# Reshaping an antibody against a bacterial DUF433 protein

Our target was a bacterial DUF433 domain-containing protein: MLSRISVDPEICHGKPCIKGTRIMVSLILALVEEGLNFEEIMEEYPELTVEDIKAAVRYARLIVENEEVHSLEA

Our starting binder was an antibody Fv: VH: QVQLVQSGAEVKKPGASVKLSCKASGFTLSRAFISWVRQAPGQGLEWMGEILSLLGYTNYAQKFQGRVTITADTSTSTAYMELSSLRSEDTAVYYCARFPPFQPYGSPSRSDGRGSSWGQGTLVTVSS VL: DIQMTQSPSSLSASVGDKVTITCHASQGISGALAWYQQKPGKAPKPLIYAASRLQSGVPSRFSGGGSGADYTLTISSLQPEDFATYYCQQLLFNALTFGQGTKVEIK

Backbone model:
């Protein structure tokens, strides 16, 4: 796990966050999905650095690299 | 420019529900954590819950779990808080507030003066 | 929930005095702390964010400090307009809890 990412059940109910913040990795990814570049993301969340945003993307990339897709039924 | 404008005062009877609104301007509502905070007469501030609607994320204080519902309508840039099964002790001023997610000391910050923004408050009176 | 305890609950001071208010969190909050000023009938006014960073438009006589679980708000030279109630708030853990408040009265 990247040293800039934290997972704590008492912070955002255990969702992965930028360490020491309530900025969820999924929030950063959702902003990328909306088409924001890194500068625009940092305008929304001035607390973030480029390294934080890269850490969120890297976290997701590593999850995808190790993930297997299985059929899920309700 | 960042502005939160709340709906007007309400008078309710015990057992009713109230739904308050908070109209946001000067920022993108869906990208912000919007909280609801209340203050009973002569008492302190009490955090009730929050929404980050871009993710469909809500988080409620345990005391209000089951009675509070926080929603947002991004097309009208408006957040809502509904509190059900009202009691006289729910008489309070209710605030909406934007609390930006915080990063610890040492992170670079831009010069935009990031801090919280508050609505003007809405008095809800619950009386028989 | 994280408990936030302010000290003192109230104080009286003269114009020009140095005033210090403390805020203790039931566990470390990594500097995720804000301070607010509230006057009767008004919404809370942000003073300090990130434990020590002054909100834009707030006079420089206000300062914040501390780390871990223990934080302070200092007013270096109290002015008549500083009569108010002050609240701390933690912004890291679930249920973004406030302290109980400190009422500052001008003698």
């Amino acid at each position: 796990m990247l040293s800039r990412i934290s997972v704590d059940p008492e912070i955002c109910h255990g969702k992965p966050c930028i360490k020491g913040t309530r900025i969820m990795v999924s929030l950063i990814l959702a902003l990328v999905e909306e088409g924001l570049n890194f500068e625009e993301i940092m305008e929304e969340y001035p607390e973030l650095t480029v390294e934080d945003i890269k850490a969120a993307v890297r976290y997701a990339r590593l999850i995808v690299e190790n993930e297997e897709v299985h059929s899920l039924e309700a | 420019q960042v502005q939160l404008v709340q709906s007007g005062a309400e008078v309710k009877k015990p057992g009713a529900s109230v739904k308050l609104s908070c109209k946001a301007s000067g920022f993108t509502l869906s990208r912000a954590f919007i909280s609801w905070v209340r203050q009973a007469p002569g008492q302190g501030l009490e955090w009730m819950g929050e929404i980050l609607s871009l993710l469909g994320y809500t988080n409620y204080a345990q005391k209000f779990q089951g009675r509070v519902t926080i929603t947002a309508d991004t097309s009208t840039s408006t957040a809502y808080m509904e509190l059900s099964s009202l009691r006289s002790e729910d008489t309070a001023v209710y605030y909406c507030a934007r609390f930006p997610p915080f990063q610890p000391y040492g992170s670079p910050s831009r010069s935009d003066g990031r801090g919280s923004s508050w609505g003007q408050g809405t008095l809800v009176t619950v009386s028989s | 929930d994280i408990q936030m305890t302010q000290s003192p609950s109230s104080l009286s001071a003269s114009v020009g005095d140095k005033v210090t208010i403390t805020c203790h969190a039931s566990q470390g909050i990594s500097g995720a702390l804000a301070w607010y000023q509230q006057k009767p009938g008004k919404a809370p006014k942000p003073l300090i964010y990130a434990a020590s960073r002054l909100q834009s438009g707030v006079p420089s006589r206000f300062s914040g400090g501390g780390s871990g679980a223990d934080y302070t708000l200092t007013i270096s030279s109290l002015q008549p307009e500083d009569f108010a109630t002050y609240y701390c708030q933690q912004l890291l853990f679930n249920a973004l809890t406030f302290g109980q408040g400190t009422k500052v009265e001008i003698k």

At the site, the target offered hydrophobic side chains such as M24, L27 and L31, the acids E34, E44, E47 and D52, and loops carrying E10, I11 and the basic R22. Antibody residues are marked HC or LC, for heavy or light chain, and numbered sequentially along each chain; unmarked residues are the target's.

Every structure and binding effect here was a prediction model's guess, presumably a sensible one, and none was measured.

## Round 1

We began with HC R31→L / LC F93→K, and predicted affinity was lower than at the start. The arginine had formed salt bridges with target E34 and E44 while lying against target L31 and L36. Leucine lost the bridges and no longer reached L36. The lysine paired with D8 and E10 but gave up I11, so new charge pairs apparently did not cover the losses.

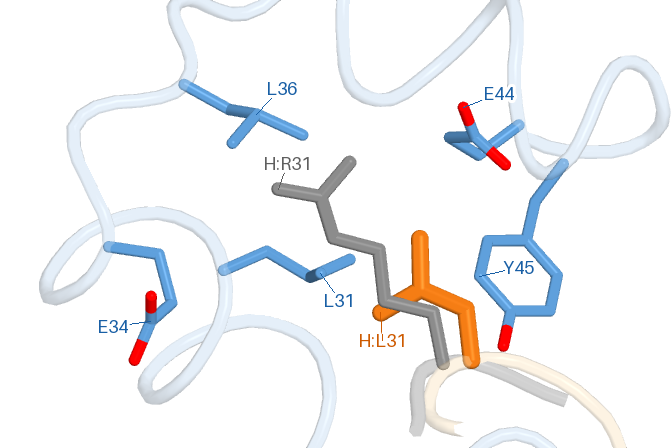
HC R31→L, with the old side chain gray, the new one orange, and target L31, E34, L36, E44 and Y45 blue. Each close-up shows one of several predicted models, with close polar atoms joined by dashes; the text follows the consensus of the predictions, so the two can differ.

## Round 2

HC P104→L / LC L96→D made the antibody less likely to bind, by the model. The proline had rested on G20 and the LC leucine on R22, and neither replacement kept a steady contact. HC F33 and HC P101 also slipped off R22, suggesting that looser packing around this arginine was costly.

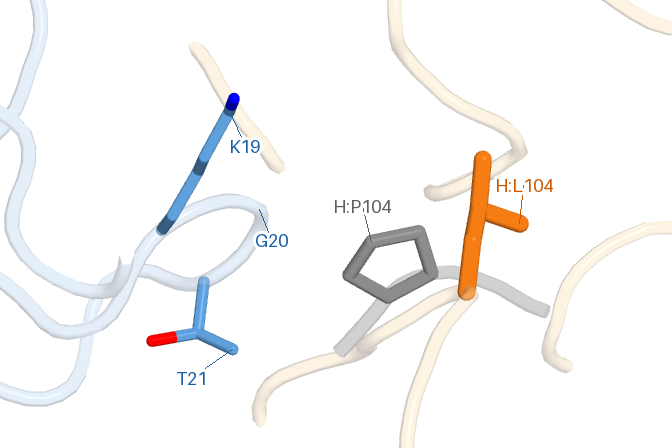
HC P104→L beside target K19, G20 and T21.

## Round 3

With HC R31→Y / HC P101→N / LC F93→G, predicted affinity was about the same. Tyrosine traded the salt bridges for packing and a hydrogen bond with E34. Asparagine hydrogen-bonded to R22, while glycine left E10 and I11 and made a backbone bond to R22. Gains and losses may have cancelled, and the starting design remained the incumbent, our best so far.

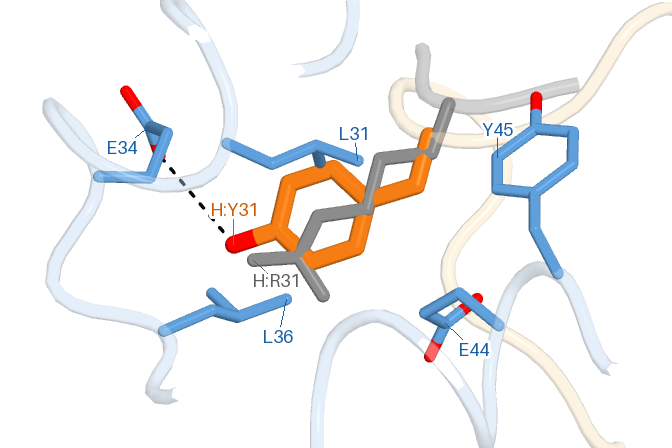
HC R31→Y among target L31, E34, L36, E44 and Y45.

## Round 4

Next came HC R31→Y / HC P101→N / HC Q103→R, and predicted affinity was higher. Tyrosine again covered target L31 and L36 and bonded to E34, a ring with a polar tip meeting a partly greasy, partly acidic patch. Asparagine lay against I23, Y45 and E47. Arginine turned glutamine's hydrogen bond with D52 into a salt bridge, despite approaching the positive R4.

Why did this differ from round 3? The new arginine, the retained LC F93, or both could have been responsible. All three changes were carried forward.

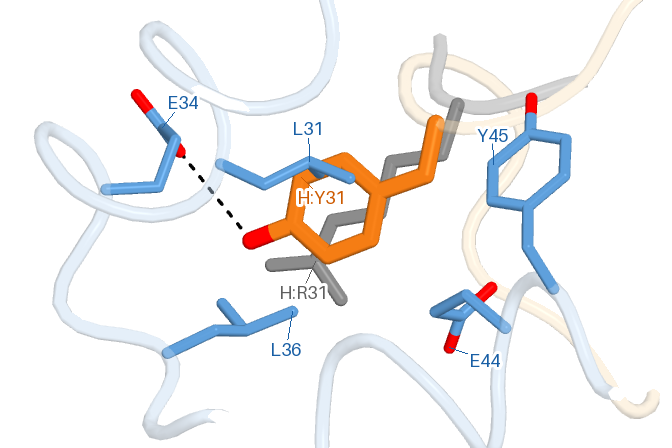
HC R31→Y with target L31, E34, L36, E44 and Y45.

## Round 5

HC Y31→P / HC L52→I / HC S109→R gave far lower predicted affinity than the new incumbent. Proline kept the backbone bond to Y45 but lost target L31, E34 and L36. Isoleucine met L27 as leucine had, and HC position 109 had no stable contact either way. Losing the tyrosine therefore seemed the likeliest cause.

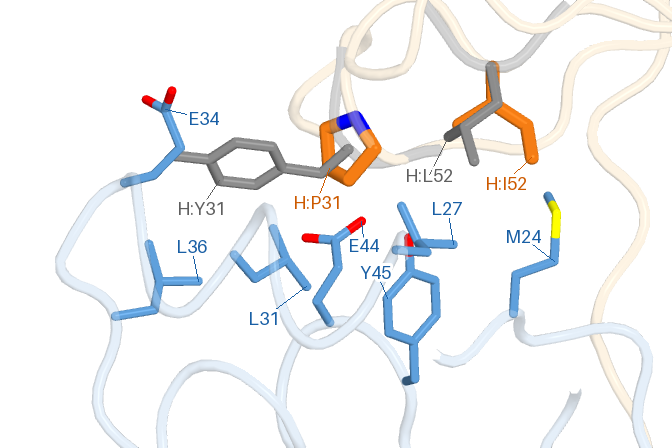
HC Y31→P / HC L52→I near target L27, L31, E34, L36 and E44.

## Round 6

After HC Y31→P / HC Y57→L, the antibody was much less likely to bind, by the model. This time proline held only the backbone bond to Y45. Leucine kept M24 but fell short of C12, H13 and K15. Both changes uncovered target surface, and both may have contributed.

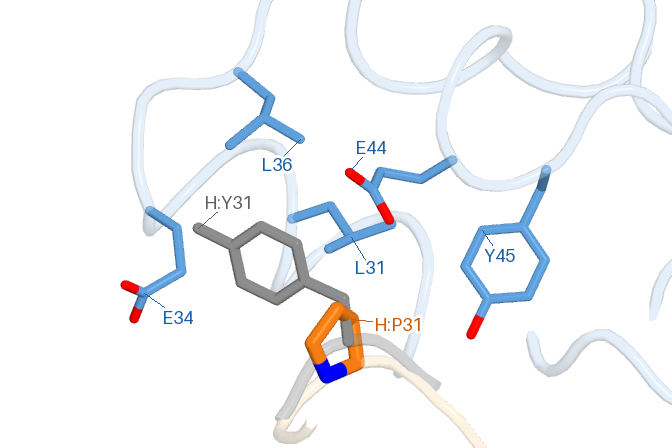
HC Y31→P facing target L31, E34, L36, E44 and Y45.

## Round 7

HC L54→I / HC N101→Q / HC G113→K left predicted affinity essentially unchanged. Isoleucine retained A30 and E34 without target L31, and glutamine retained I23 and Y45 without E47. Lysine found no lasting partner where glycine had only grazed P46 and E47. These losses appeared tolerable, and the incumbent stayed.

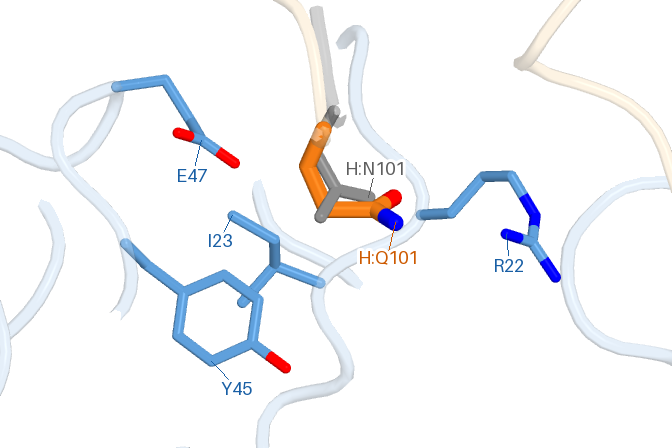
HC N101→Q beside target R22, I23, Y45 and E47.

## Round 8

The design with HC T28→S / HC F102→P / HC D112→E was, by the model, about as likely to bind as the incumbent. HC positions 28 and 112 had no steady contact before or after. Proline settled on T21, which phenylalanine had only brushed. Nearby, HC P104 moved from G20 to T21 and E47 while HC R103 lost its D52 salt bridge, perhaps an even trade.

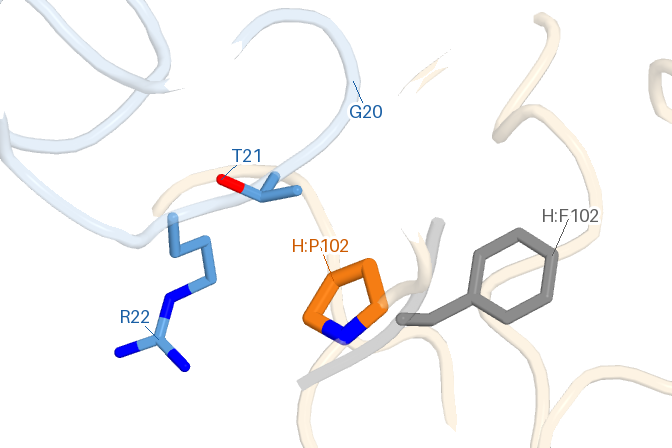
HC F102→P next to target G20, T21 and R22.

## Round 9

HC F102→G / HC P104→L made the antibody more likely to bind, by the model. Glycine, like phenylalanine, hardly touched the target, but leucine lay against P46 and E47 where proline had met G20. HC F33 also gained R22, L27 and Y45.

Recall that the same leucine found no partner in round 2. Its neighbors were now different, and a more flexible CDR-H3 loop may have let it settle. Both changes entered the incumbent.

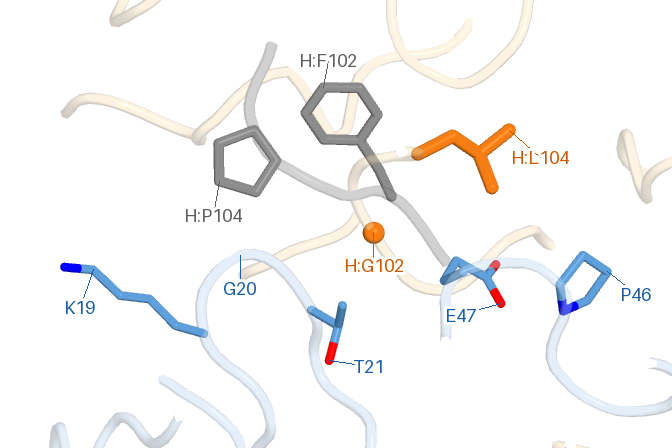
HC F102→G / HC P104→L with target G20, T21, P46 and E47.

## Round 10

For HC L54→V / HC N101→L, predicted affinity was far lower. Valine lost target L31, though so had isoleucine in round 7. Leucine preserved asparagine's backbone bonds and packing but lacked its side-chain bond to R22, and HC F33 came away from R22, L27 and Y45. Possibly a greasy side chain near the charged R22 and E47 unsettled the surrounding fit.

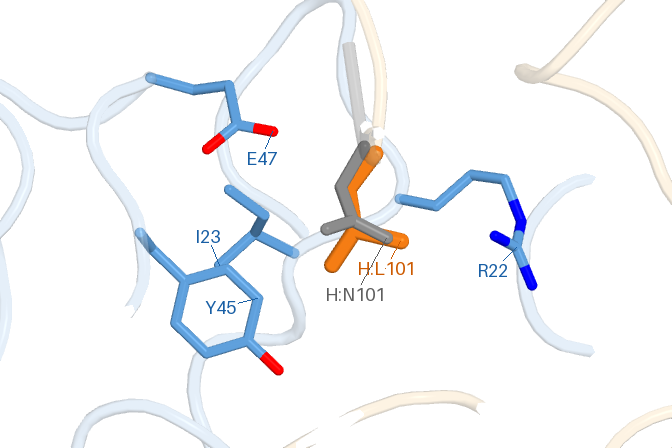
HC N101→L among target R22, I23, Y45 and E47.

## Round 11

HC Y31→H / LC L91→S produced no clear shift in predicted affinity. Histidine did much of tyrosine's job, covering target L31 and L36 while hydrogen-bonding to E34 and E44, so another polar ring seemed acceptable. LC position 91 only skimmed R22 in either form. HC N101 lost its side-chain bond to R22, suggesting that this bond was dispensable.

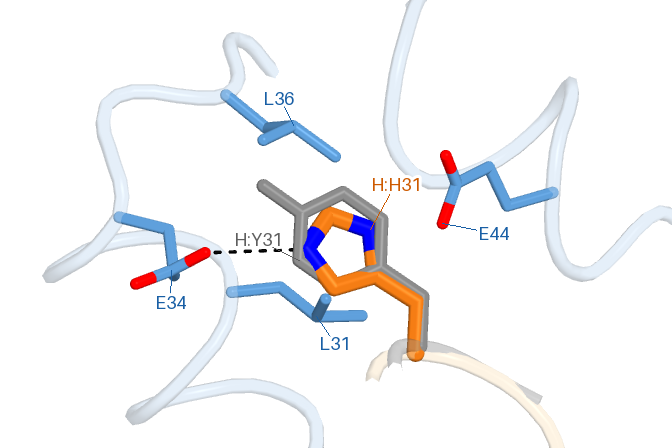
HC Y31→H beside target L31, E34, L36 and E44.

## Round 12

With HC Y31→G / HC F33→L / LC F93→S, binding became far less likely, by the model. Glycine kept only the backbone bond to Y45. Leucine scarcely reached the surface that HC F33 had covered across R22, M24, L27 and Y45, and serine left E10 and I11. Removing these aromatic rings together probably stripped away too much packing.

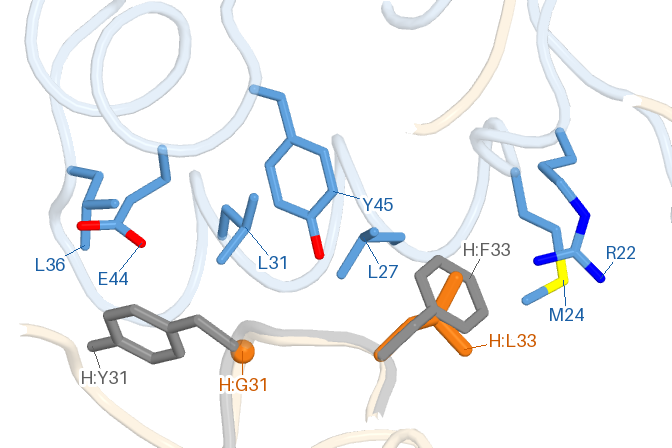
HC Y31→G / HC F33→L with target R22, M24, L27, L31 and Y45.

## Round 13

HC R114→K / LC F93→S kept predicted affinity roughly level. Lysine stayed on P46 but lost arginine's hydrogen bonds to the backbone of E43 and E44. Serine exchanged packing against E10 and I11 for a backbone bond to R22. Its acceptance here pointed toward the HC changes as the trouble in round 12.

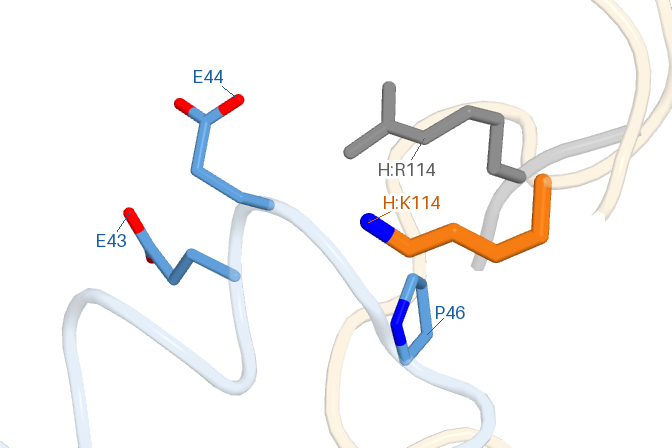
HC R114→K near target E43, E44 and P46.

## Round 14

HC L104→E / LC L91→Y left the antibody about as likely to bind, by the model. Glutamate gave up leucine's packing on P46 and E47 and put a negative charge beside the latter, while tyrosine remained marginal at R22. LC F93 and LC N94 gained backbone bonds to R22, which may have compensated.

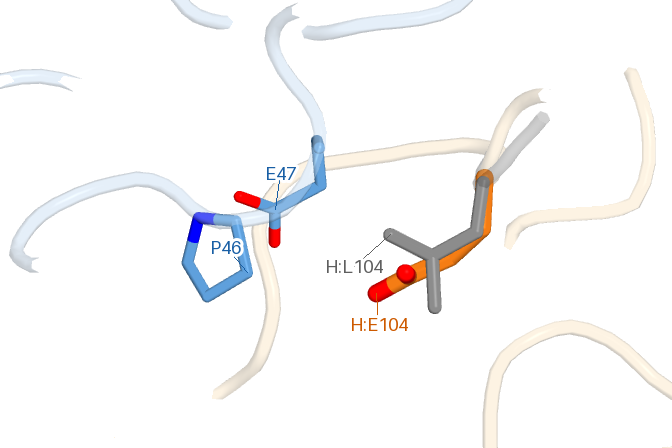
HC L104→E beside target P46 and E47.

## Round 15

Then came HC Y31→S / LC L91→H / LC L96→P, with lower predicted affinity. Serine had a hydroxyl but lacked tyrosine's reach, leaving just the backbone bond to Y45. Histidine stayed peripheral, proline loosened the contact with R22, and HC F33 lost R22, M24 and L27. Thinner packing from both chains was a plausible cause.

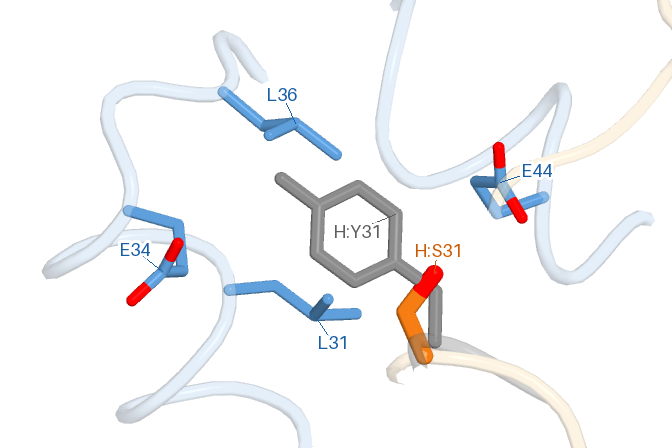
HC Y31→S facing target L31, E34, L36 and E44.

## Round 16

HC Y57→W / HC R98→A / LC L92→N made binding much less likely, by the model. Tryptophan added C12, H13 and K15 to the existing M24 contact. However, alanine erased a salt bridge with E44, and asparagine lost leucine's fit against I11, G20 and T21. Either loss may have outweighed the broader ring, or the ring itself may have fitted poorly.

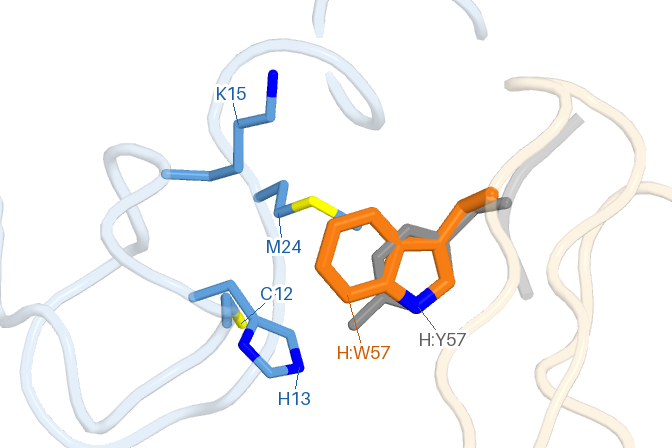
HC Y57→W with target C12, H13, K15 and M24.

## Round 17

Under HC G102→V / LC L96→M, predicted affinity was lower. Direct contacts did not explain it: valine merely brushed the target, as glycine had, and methionine kept R22. Elsewhere, HC F33 lost R22, L27 and Y45, and HC R103 moved near the like charge of R4, hinting at a shifted fit.

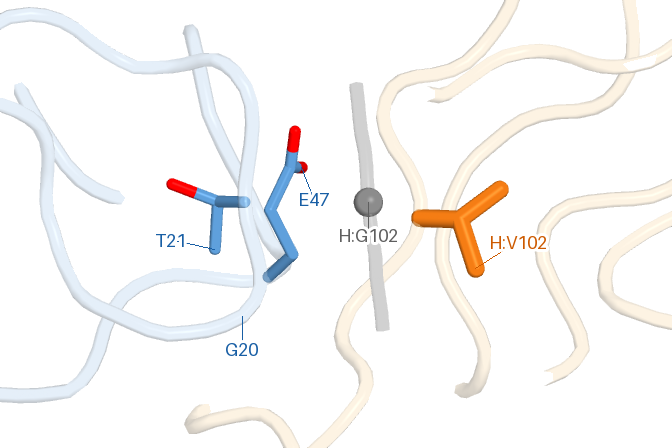
HC G102→V near target G20, T21 and E47.

## The resulting design and its lessons

The overall best was the incumbent from round 9: VH: QVQLVQSGAEVKKPGASVKLSCKASGFTLSYAFISWVRQAPGQGLEWMGEILSLLGYTNYAQKFQGRVTITADTSTSTAYMELSSLRSEDTAVYYCARFPNGRLYGSPSRSDGRGSSWGQGTLVTVSS VL: DIQMTQSPSSLSASVGDKVTITCHASQGISGALAWYQQKPGKAPKPLIYAASRLQSGVPSRFSGGGSGADYTLTISSLQPEDFATYYCQQLLFNALTFGQGTKVEIK

It carried HC R31→Y / HC P101→N / HC F102→G / HC Q103→R / HC P104→L. Its predicted affinity was far higher than the starting design's, and its interface was modelled with confidence.

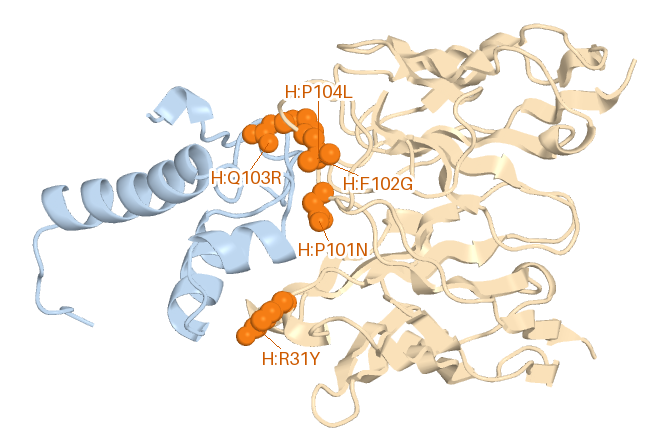
The whole final complex, with the target pale blue, the binder pale orange, and side chains that differ from the start as orange spheres.

So what did this target want? Changes always came in groups, so each preference was an inference. At HC position 31, the predictions favored a polar ring, tyrosine or histidine, that covered target L31 and L36 while bonding to E34. Nearby, they favored aromatic HC F33 across R22, M24, L27 and Y45.

In CDR-H3, they favored an amide at HC position 101, glycine at HC 102 together with leucine at HC 104, and arginines at HC 98 and HC 103 facing E44 and D52. On the light chain, they favored keeping hydrophobic LC L92 against I11, G20 and T21, and LC L96 against R22. LC positions 91 and 93 and HC positions 104 and 114 were more forgiving.

The predictions argued against proline, leucine or a small residue at HC 31, leucine at HC 33 or HC 101, and combinations that stripped packing from around the target's R22 or removed the salt bridge from HC R98 to E44.